Scientist: A tryptophan on a helix stands out at this site on a RidA family protein, the target of our nanobody.

The target sequence is MARQNVSTGGPWEATIGYSRAVRVGAHVQVSGTTAMTPGGLVGKGDPYAQTIQTCKTIETALRQAGVSLADVVRTRIYMANIDQWQEVGRAHGEVFGNIRPATTMVEVKRLIDPEMLVEIEADAIAPQ

The starting nanobody is EVQLVESGGGLVQAGGSLRLSCVASGITIGNGYMAWYRQPPGNERDWVATIFRGSTSYADSVKGRFTVSRDNAKNTLYLQMNSLEPEDTATYYCWDFKEDIWGQGTLVTVSS

A model of the two together, with the target as the first chain:
């Protein structure tokens, strides 16, 4: 099956050896994504805003791989502080409320930068 | 104990240059993940630049004007700031991922 590595030209892709997303056949895997943009972190101190921006960035990667948010079957949500789960859940629900992927939400000890509150990875399966 | 100490801040005219230093003690900075942040007066702390191994990344507001680097022999992280603007006025902090520690900061004031 053909393999597509989606790149956004981020500074760490070559250094760490990862892609924004990878597609093999119908399966698309989007790497852990945060609210960091070329203009800086969106939504400082705001877990809702960070989740919305993260989902926007995931959507862009999915479209580059030839699928859409509607094709997402799984999200995994990694949080710096699980007590913020209601705000993250509200944002996720606004984006995925009609899609309802299989979802994990857990706390992790640290994300890579001290201002990042949430990181999300997503899996999609292209329709036949 | 592990410490980061920034220096090199001061008053400079717009268009000028400064080089900030962050000297680490109690830890070897090596190829580690480290960053510069800044806090403008009365505002939140903002990310400026990150270095990891040989790769760097910059906020759009400083890209092309600022350069992060390090000298492992001196155990020091640098921030070269060129073409300074009044909006660059802030206290600049270095941060180390491994120990999750910050320096005390060095003040940069850019006058017009």
């Amino acid at each position: 099956m053909a393999r597509q590595n989606v790149s956004t030209g981020g500074p760490w892709e070559a250094t760490i050896g990862y892609s924004r997303a990878v597609r093999v056949g119908a399966h698309v895997q989007v790497s852990g994504t945060t609210a960091m943009t070329p203009g800086g972190l969106v939504g400082k101190g705001d877990p809702y805003a960070q989740t919305i921006q993260t989902c926007k960035t995931i959507e862009t990667a999915l479209r580059q791989a030839g699928v859409s948010l509607a094709d997402v079957v799984r999200t995994r949500i990694y949080m710096a502080n699980i007590d913020q789960w209601q705000e993250v859940g509200r944002a996720h629900g606004e984006v995925f409320g009609n899609i309802r992927p299989a979802t994990t939400m857990v706390e992790v000890k640290r994300l890579i930068d001290p201002e990042m509150l949430v990181e999300i990875e997503a899996d999609a399966i292209a329709p036949q | 104990e592990v410490q980061l100490v920034e220096s090199g801040g001061g008053l400079v005219q717009a268009g000028g240059s400064l080089r900030l230093s962050c000297v680490a003690s109690g830890i070897t900075i090596g190829n580690g993940y480290m960053a510069w942040y800044r806090q403008p007066p009365g505002n939140e702390r903002d990310w400026v630049a990150t270095i990891f191994r040989g790769s760097t990344s910059y906020a759009d507001s400083v890209k092309g004007r600022f350069t992060v680097s390090r000298d492992n022999a001196k155990n020091t992280l640098y921030l070269q700031m060129n073409s300074l603007e009044p909006e660059d006025t802030a206290t600049y902090y270095c941060w180390d991922f491994k120990e999750d520690i910050w320096g005390q900061g060095t003040l940069v004031t850019v006058s017009s």

Numbering is sequential along each chain, not an antibody scheme. What surrounds that tryptophan?

Colleague: The target's Trp12 lies near Pro11, Thr15 and Ile16, with loops at Met36 to Lys44 and Arg110 to Glu115 completing the site. All structures and outcomes here are computed, not measured.

Scientist: Taking the start as our template, what do the binder replacements Y33R and S57N do?

Colleague: The variant ranks lower. In the template, CDR1's Tyr33 rests against the target's Trp12, Ile112 and Asp113 and hydrogen-bonds to that aspartate, while CDR2's Ser57 meets Pro11 and Trp12. The variant cannot be placed reliably, so neither replacement can be singled out.

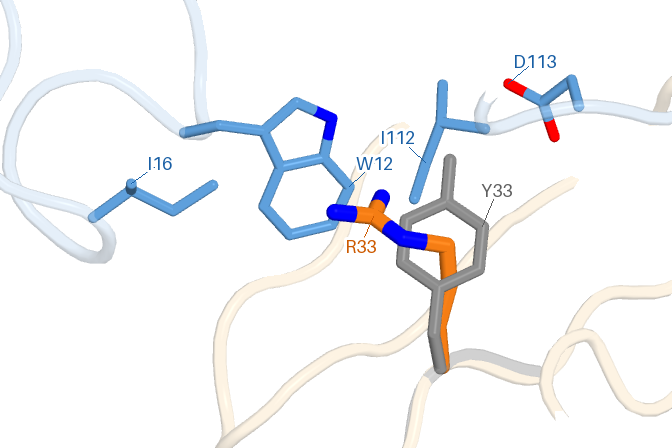
Y33R is overlaid on the template's pose near Trp12, Ile112 and Asp113, with old side chains gray, new ones orange and target residues blue. The close-ups each come from a single predicted structure, whose polar contacts are dashed; the discussion ignores those that don't recur across predictions.

Scientist: What about R53T with D100Q?

Colleague: The calculation disfavors them. CDR2's Arg53 only grazes the target's Thr15, but CDR3's Asp100 forms a salt bridge with its Arg110. Glutamine lacks that charge, though the uncertain pose leaves the cause open.

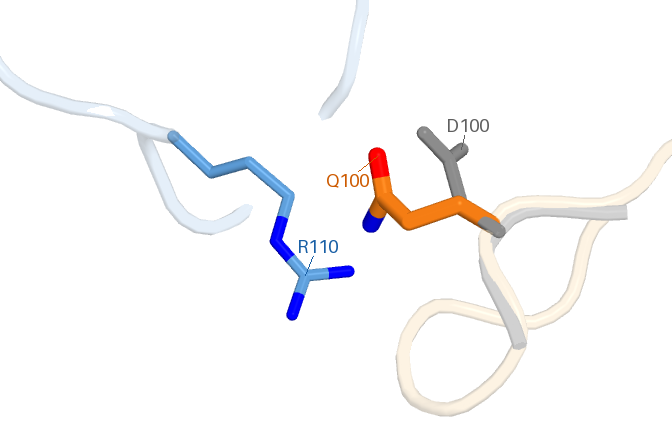
D100Q is shown beside the target's Arg110.

Scientist: And R53K with K98E?

Colleague: The ranking is essentially unchanged, and the template stays. The binder docks differently, however. Lys53 leaves the target's Thr15 to hydrogen-bond with its Glu94 backbone. CDR3 position 98, formerly brushing the target's Arg110, now forms a salt bridge with Arg63 but sits near the like charge of Glu59.

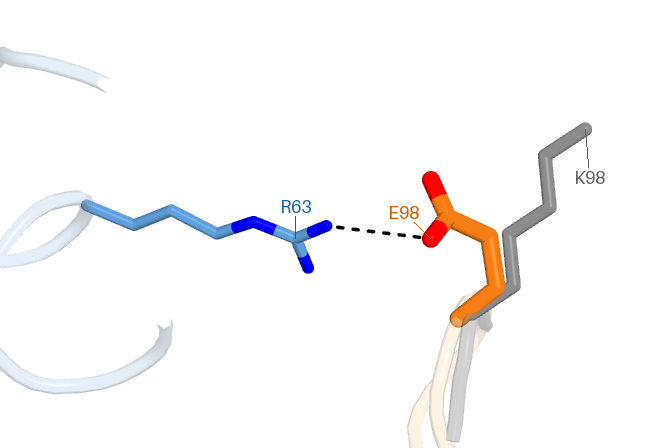
K98E appears near the target's Arg63, with the old binder overlaid on the new pose.

Scientist: Suppose we combine Y33P, R53I, S55V and D100E?

Colleague: Predicted affinity falls, and no dependable pose emerges. Glu100 keeps the negative charge, but proline lacks Tyr33's aromatic ring and hydroxyl, and valine cannot make Ser55's hydrogen bond to the target's Thr15. Any of these replacements could contribute.

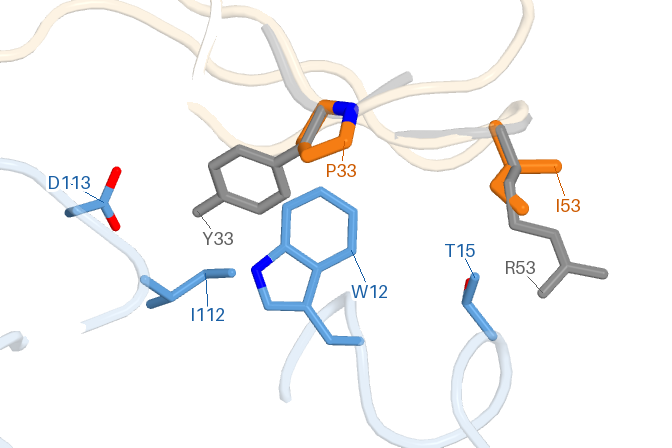
Y33P and R53I are overlaid on the template's pose near Trp12, Thr15, Ile112 and Asp113.

Scientist: What does Y33I do alone?

Colleague: It ranks worse, with no trustworthy placement. Isoleucine is hydrophobic, but it probably cannot span the target's Trp12 and Ile112 as tyrosine does, and it has no hydroxyl for Asp113.

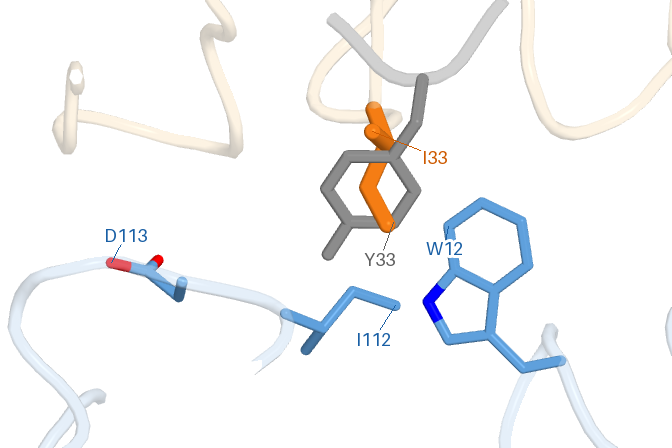
Y33I is shown with the target's Trp12, Ile112 and Asp113.

Scientist: How about S55T, T56V, A59M and W95F?

Colleague: That set is predicted to weaken binding. The binder's Thr56 and Ala59 are peripheral, whereas Ser55 meets the target's Trp12 and Thr15, and CDR3's Trp95 lies against Pro114. A smaller ring might cover that proline less well, but the variant's pose is unresolved.

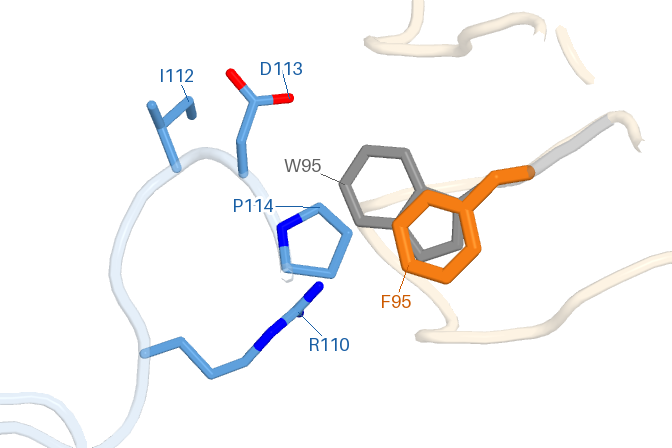
W95F is overlaid on the template's pose near Pro114 and its neighbors.

Scientist: And T50S?

Colleague: It ranks lower. CDR2's Thr50 sits against the target's Trp12, and serine removes just a methyl group. The docking becomes uncertain, which suggests that this small nonpolar contact matters.

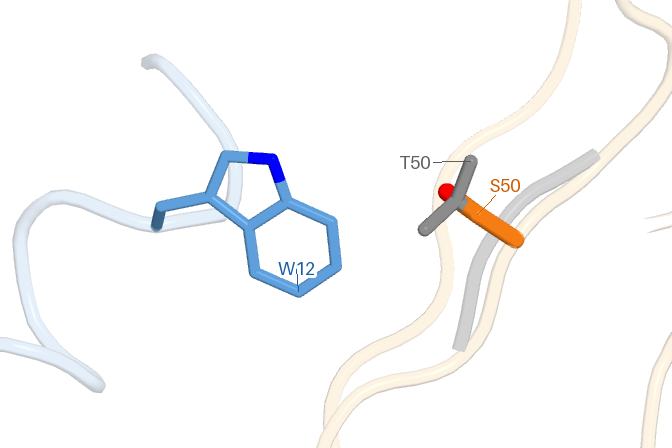
T50S is overlaid on the template's pose beside Trp12.

Scientist: What happens with T56I and S57M?

Colleague: Predicted affinity rises sharply, and this variant becomes the template. The partners are unchanged: Ile56 skims the target's Pro11 and Trp12, and Met57 lies against both. Methionine's long, flexible, nonpolar chain plausibly covers those rings better than serine, although the two replacements share the credit.

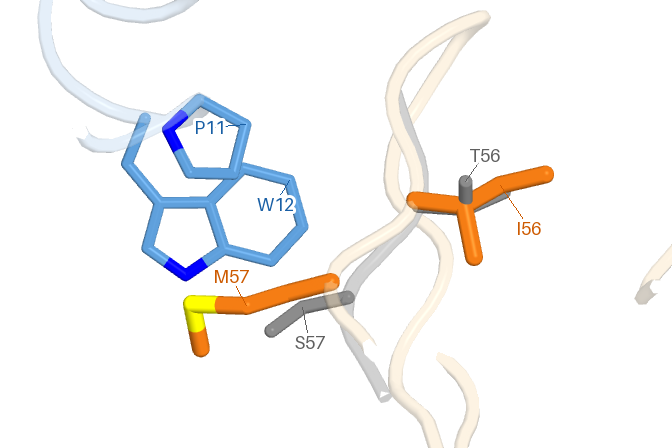
S57M and T56I are shown with the target's Pro11 and Trp12.

Scientist: On that template, what about I51L, F52Y, R53L and Y58F?

Colleague: The calculation strongly disfavors them and yields no convincing pose. The binder's Ile51 and Tyr58 make only glancing contacts. Phe52, however, presses on the target's Trp12 and Thr15, where an added hydroxyl may not fit. Leucine also cannot make the hydrogen bond that Arg53 now gives to Thr15's backbone.

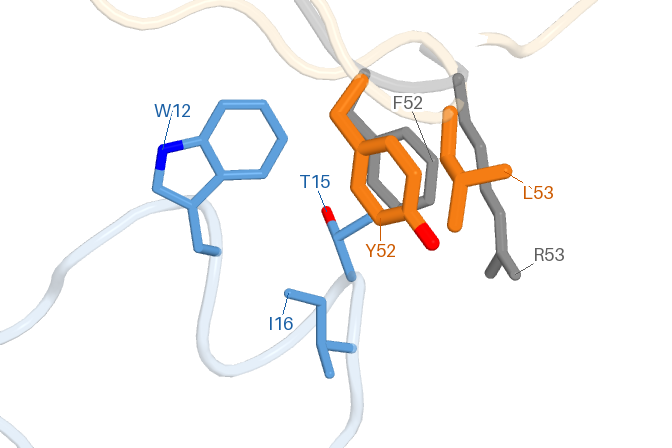
F52Y and R53L are shown near the target's Trp12, Thr15 and Ile16.

Scientist: And F52G, R53K, W95F and F97E?

Colleague: They rank far lower, leaving the binder's position unclear. Glycine removes the ring facing the target's Trp12, phenylalanine shrinks the one on Pro114, and glutamate puts a charge where CDR3's Phe97 meets Arg110 and Ile112. The combined loss of aromatic surface is a likely cause.

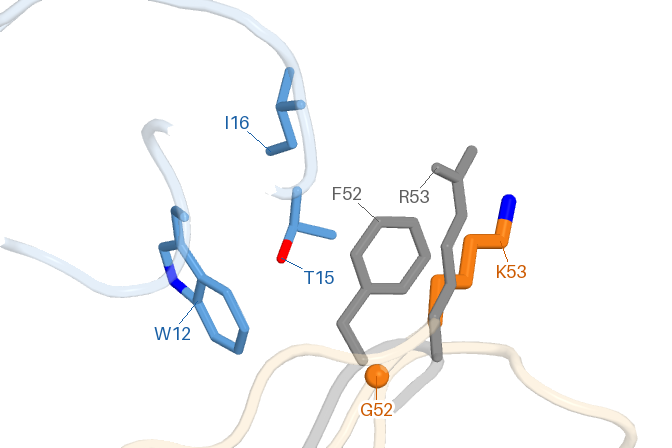
R53K and F52G are overlaid on the template's pose near Trp12, Thr15 and Ile16.

Scientist: How does S55T with W95L fare?

Colleague: Predicted affinity drops steeply, and the pose is unreliable. Threonine keeps Ser55's hydroxyl but adds a branch beside the target's Trp12, while leucine removes the flat ring against Pro114. Either could be responsible.

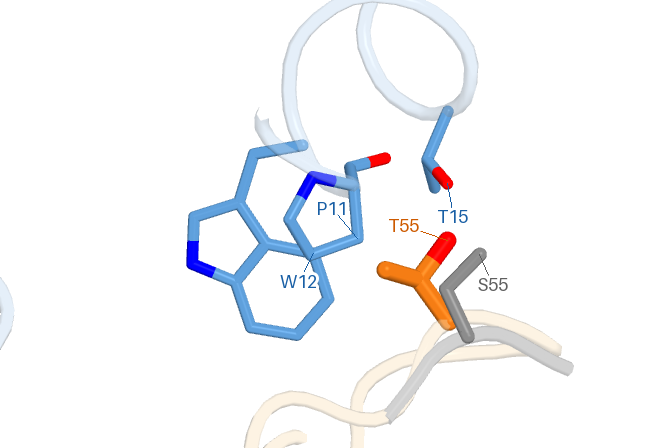
S55T is overlaid on the template's pose near Pro11, Trp12 and Thr15.

Scientist: What about Y33R with R53I?

Colleague: The pair ranks worse. Arg33 keeps contact with the target's Ile112 and forms a salt bridge with Asp113, but loses Trp12. Ile53 leans on Thr15 without the former backbone hydrogen bond. The new charge pairing apparently does not repay those losses.

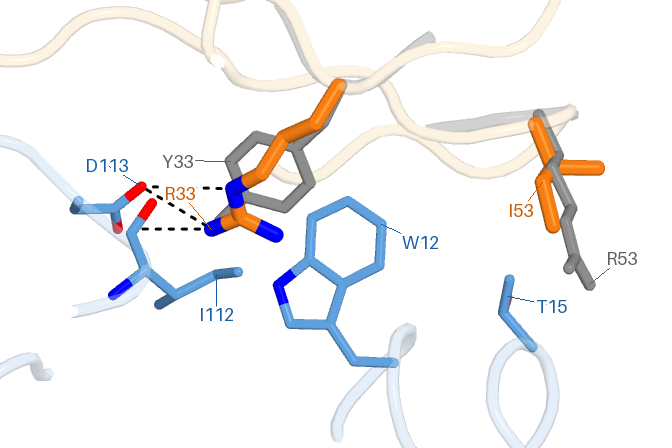
Y33R and R53I are shown with the target's Trp12, Thr15, Ile112 and Asp113.

Scientist: And I51M, R53K, S55A and D100N?

Colleague: The calculation favors this variant, which becomes the template. Ala55 gives up the hydrogen bond to the target's Thr15 but nestles against Pro11, Trp12 and Thr15. Lys53 likewise trades its hydrogen bond for contact with Thr15, and Met51 still just brushes Trp12. Asn100 stays against Arg110 without a salt bridge. Closer nonpolar fit may outweigh the lost polar bonds, but no replacement is isolated.

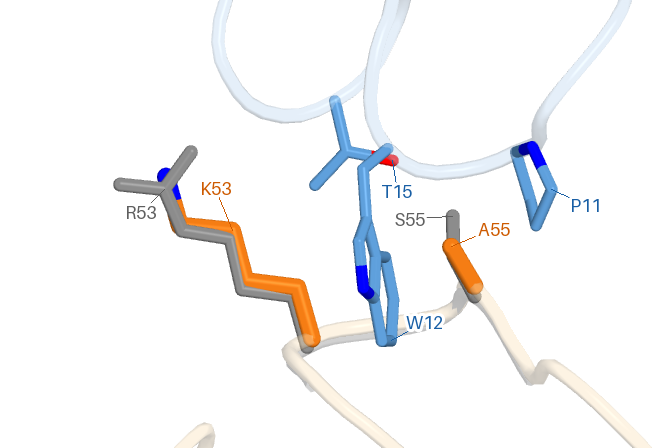
S55A and R53K are shown with the target's Pro11, Trp12 and Thr15.

Scientist: What do F52M, I56L, Y58R and A59P do?

Colleague: They are predicted to weaken binding greatly. Met52 keeps the target's Trp12 and Ile16 but loses Thr15, while the other replaced residues remain marginal. The binder's Tyr33 also leaves Asp113 and hydrogen-bonds to the backbone of Ile112 instead, so the cost may extend beyond the replaced positions.

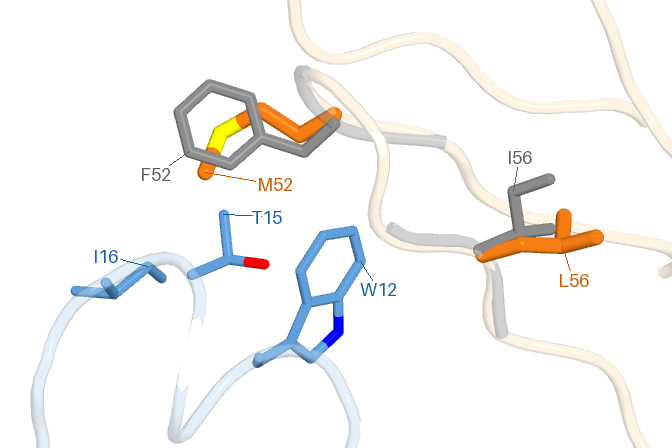
F52M and I56L are shown near the target's Trp12, Thr15 and Ile16.

Scientist: And W95Q by itself?

Colleague: It ranks far worse, with no credible docking. Tryptophan offers a broad face to the ring of the target's Pro114, which a flexible, polar glutamine probably cannot match. That fits the earlier variants carrying phenylalanine or leucine here.

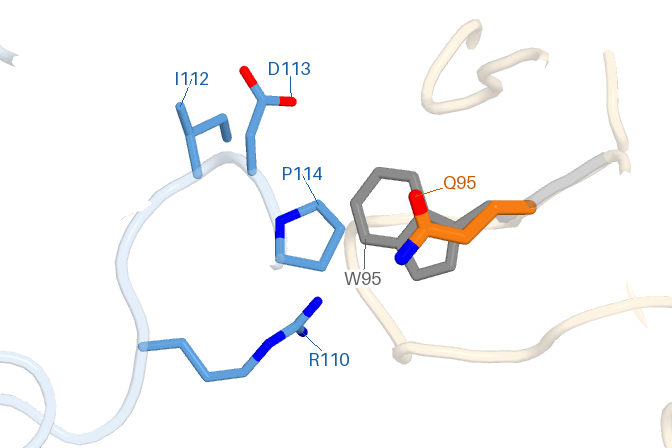
W95Q is overlaid on the template's pose near Pro114 and its neighbors.

Scientist: What about F97A?

Colleague: Predicted affinity falls. Ala97 keeps the backbone hydrogen bond to the target's Arg110 but loses the ring's contacts with Arg110 and Ile112. The binder's Ala55 also slips off Thr15. The backbone bond alone seems unable to stand in for the ring.

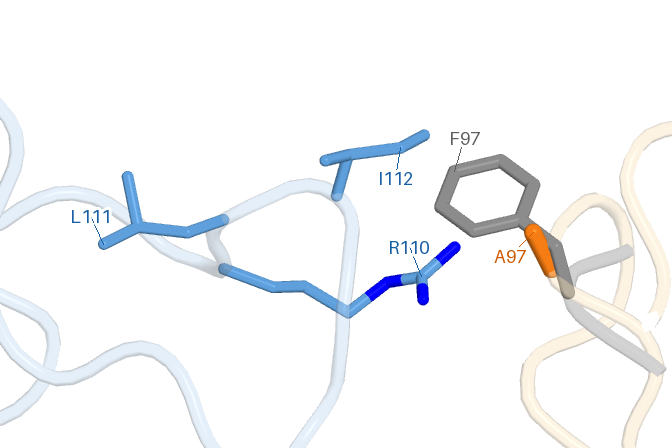
F97A is shown with the target's Arg110, Leu111 and Ile112.

Scientist: And A59L?

Colleague: It ranks higher and becomes the template. CDR2's Ala59 scarcely reaches the target's Pro38, whereas leucine settles against Gly39. Glycine leaves the backbone accessible, so a longer nonpolar chain can plausibly cover it. The gain comes even though the binder's Ala55 loses contact with Thr15.

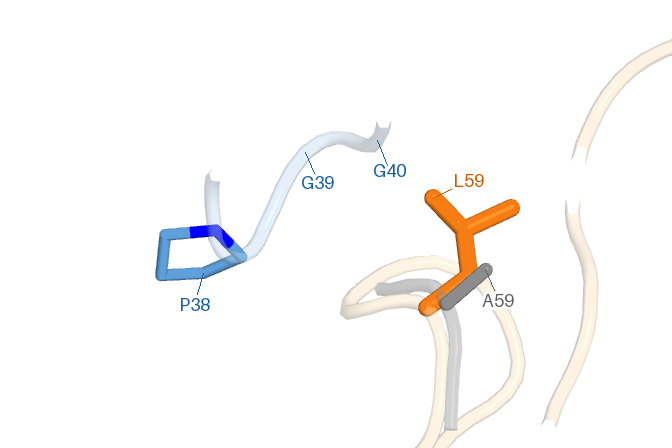
A59L is shown with the target's Pro38, Gly39 and Gly40.

Scientist: What about Y33F, F52Y, A55L and F97V?

Colleague: The calculation heavily disfavors them and cannot settle on a pose. Phe33 lacks the hydroxyl for the target's Asp113, Tyr52 and Leu55 add bulk near Trp12, and Val97 offers no ring to Arg110 and Ile112. Their separate effects are unknown.

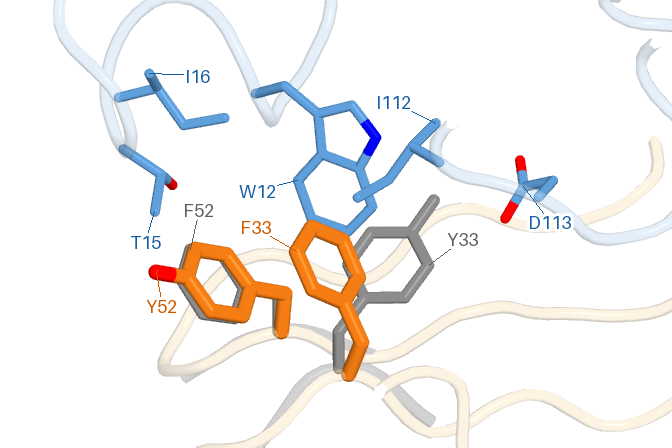
Y33F and F52Y are overlaid on the template's pose near Trp12, Thr15, Ile16, Ile112 and Asp113.

Scientist: Which design is best overall?

Colleague: The template carrying I51M, R53K, S55A, T56I, S57M, A59L and D100N. It ranks far higher than the start, with a moderately confident predicted interface.

Its sequence is EVQLVESGGGLVQAGGSLRLSCVASGITIGNGYMAWYRQPPGNERDWVATMFKGAIMYLDSVKGRFTVSRDNAKNTLYLQMNSLEPEDTATYYCWDFKENIWGQGTLVTVSS

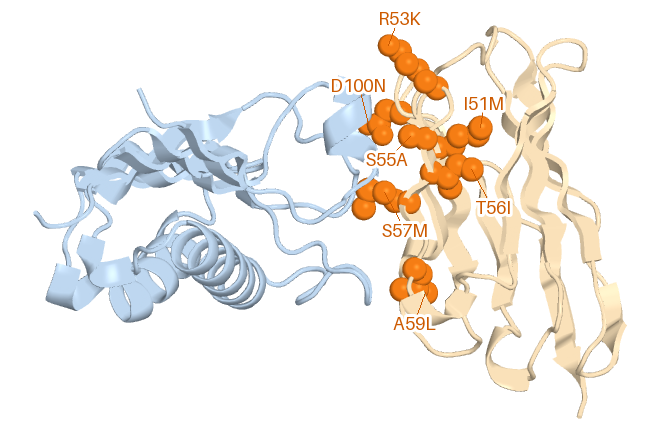
The final complex shows the target in pale blue, the binder in pale orange and the changed side chains as orange spheres.

Scientist: So what does this target want from a binder?

Colleague: The predictions favor nonpolar coverage of the target's Pro11 and Trp12, supplied by the binder's Thr50, Phe52, small Ala55 and long Met57, plus Leu59 against the target's Gly39. They also favor binder aromatics along the Arg110 loop: Tyr33 linking Trp12 to Ile112 and Asp113, Trp95 on Pro114, and Phe97 on Arg110 and Ile112.

The binder's framework contributes too, though no variant tests it. Tyr37 and Trp102 meet the target's Pro114, Trp47 meets Met36, Asp46 pairs with Lys44, and Asp60 hydrogen-bonds to Pro38 through the backbone.

The calculation argues against giving up the rings at binder positions 33, 95 and 97 or trimming Thr50. Replacing Phe52 or enlarging position 55 also looks risky, though that evidence comes only from combinations. The salt bridge from binder position 100, by contrast, appears dispensable.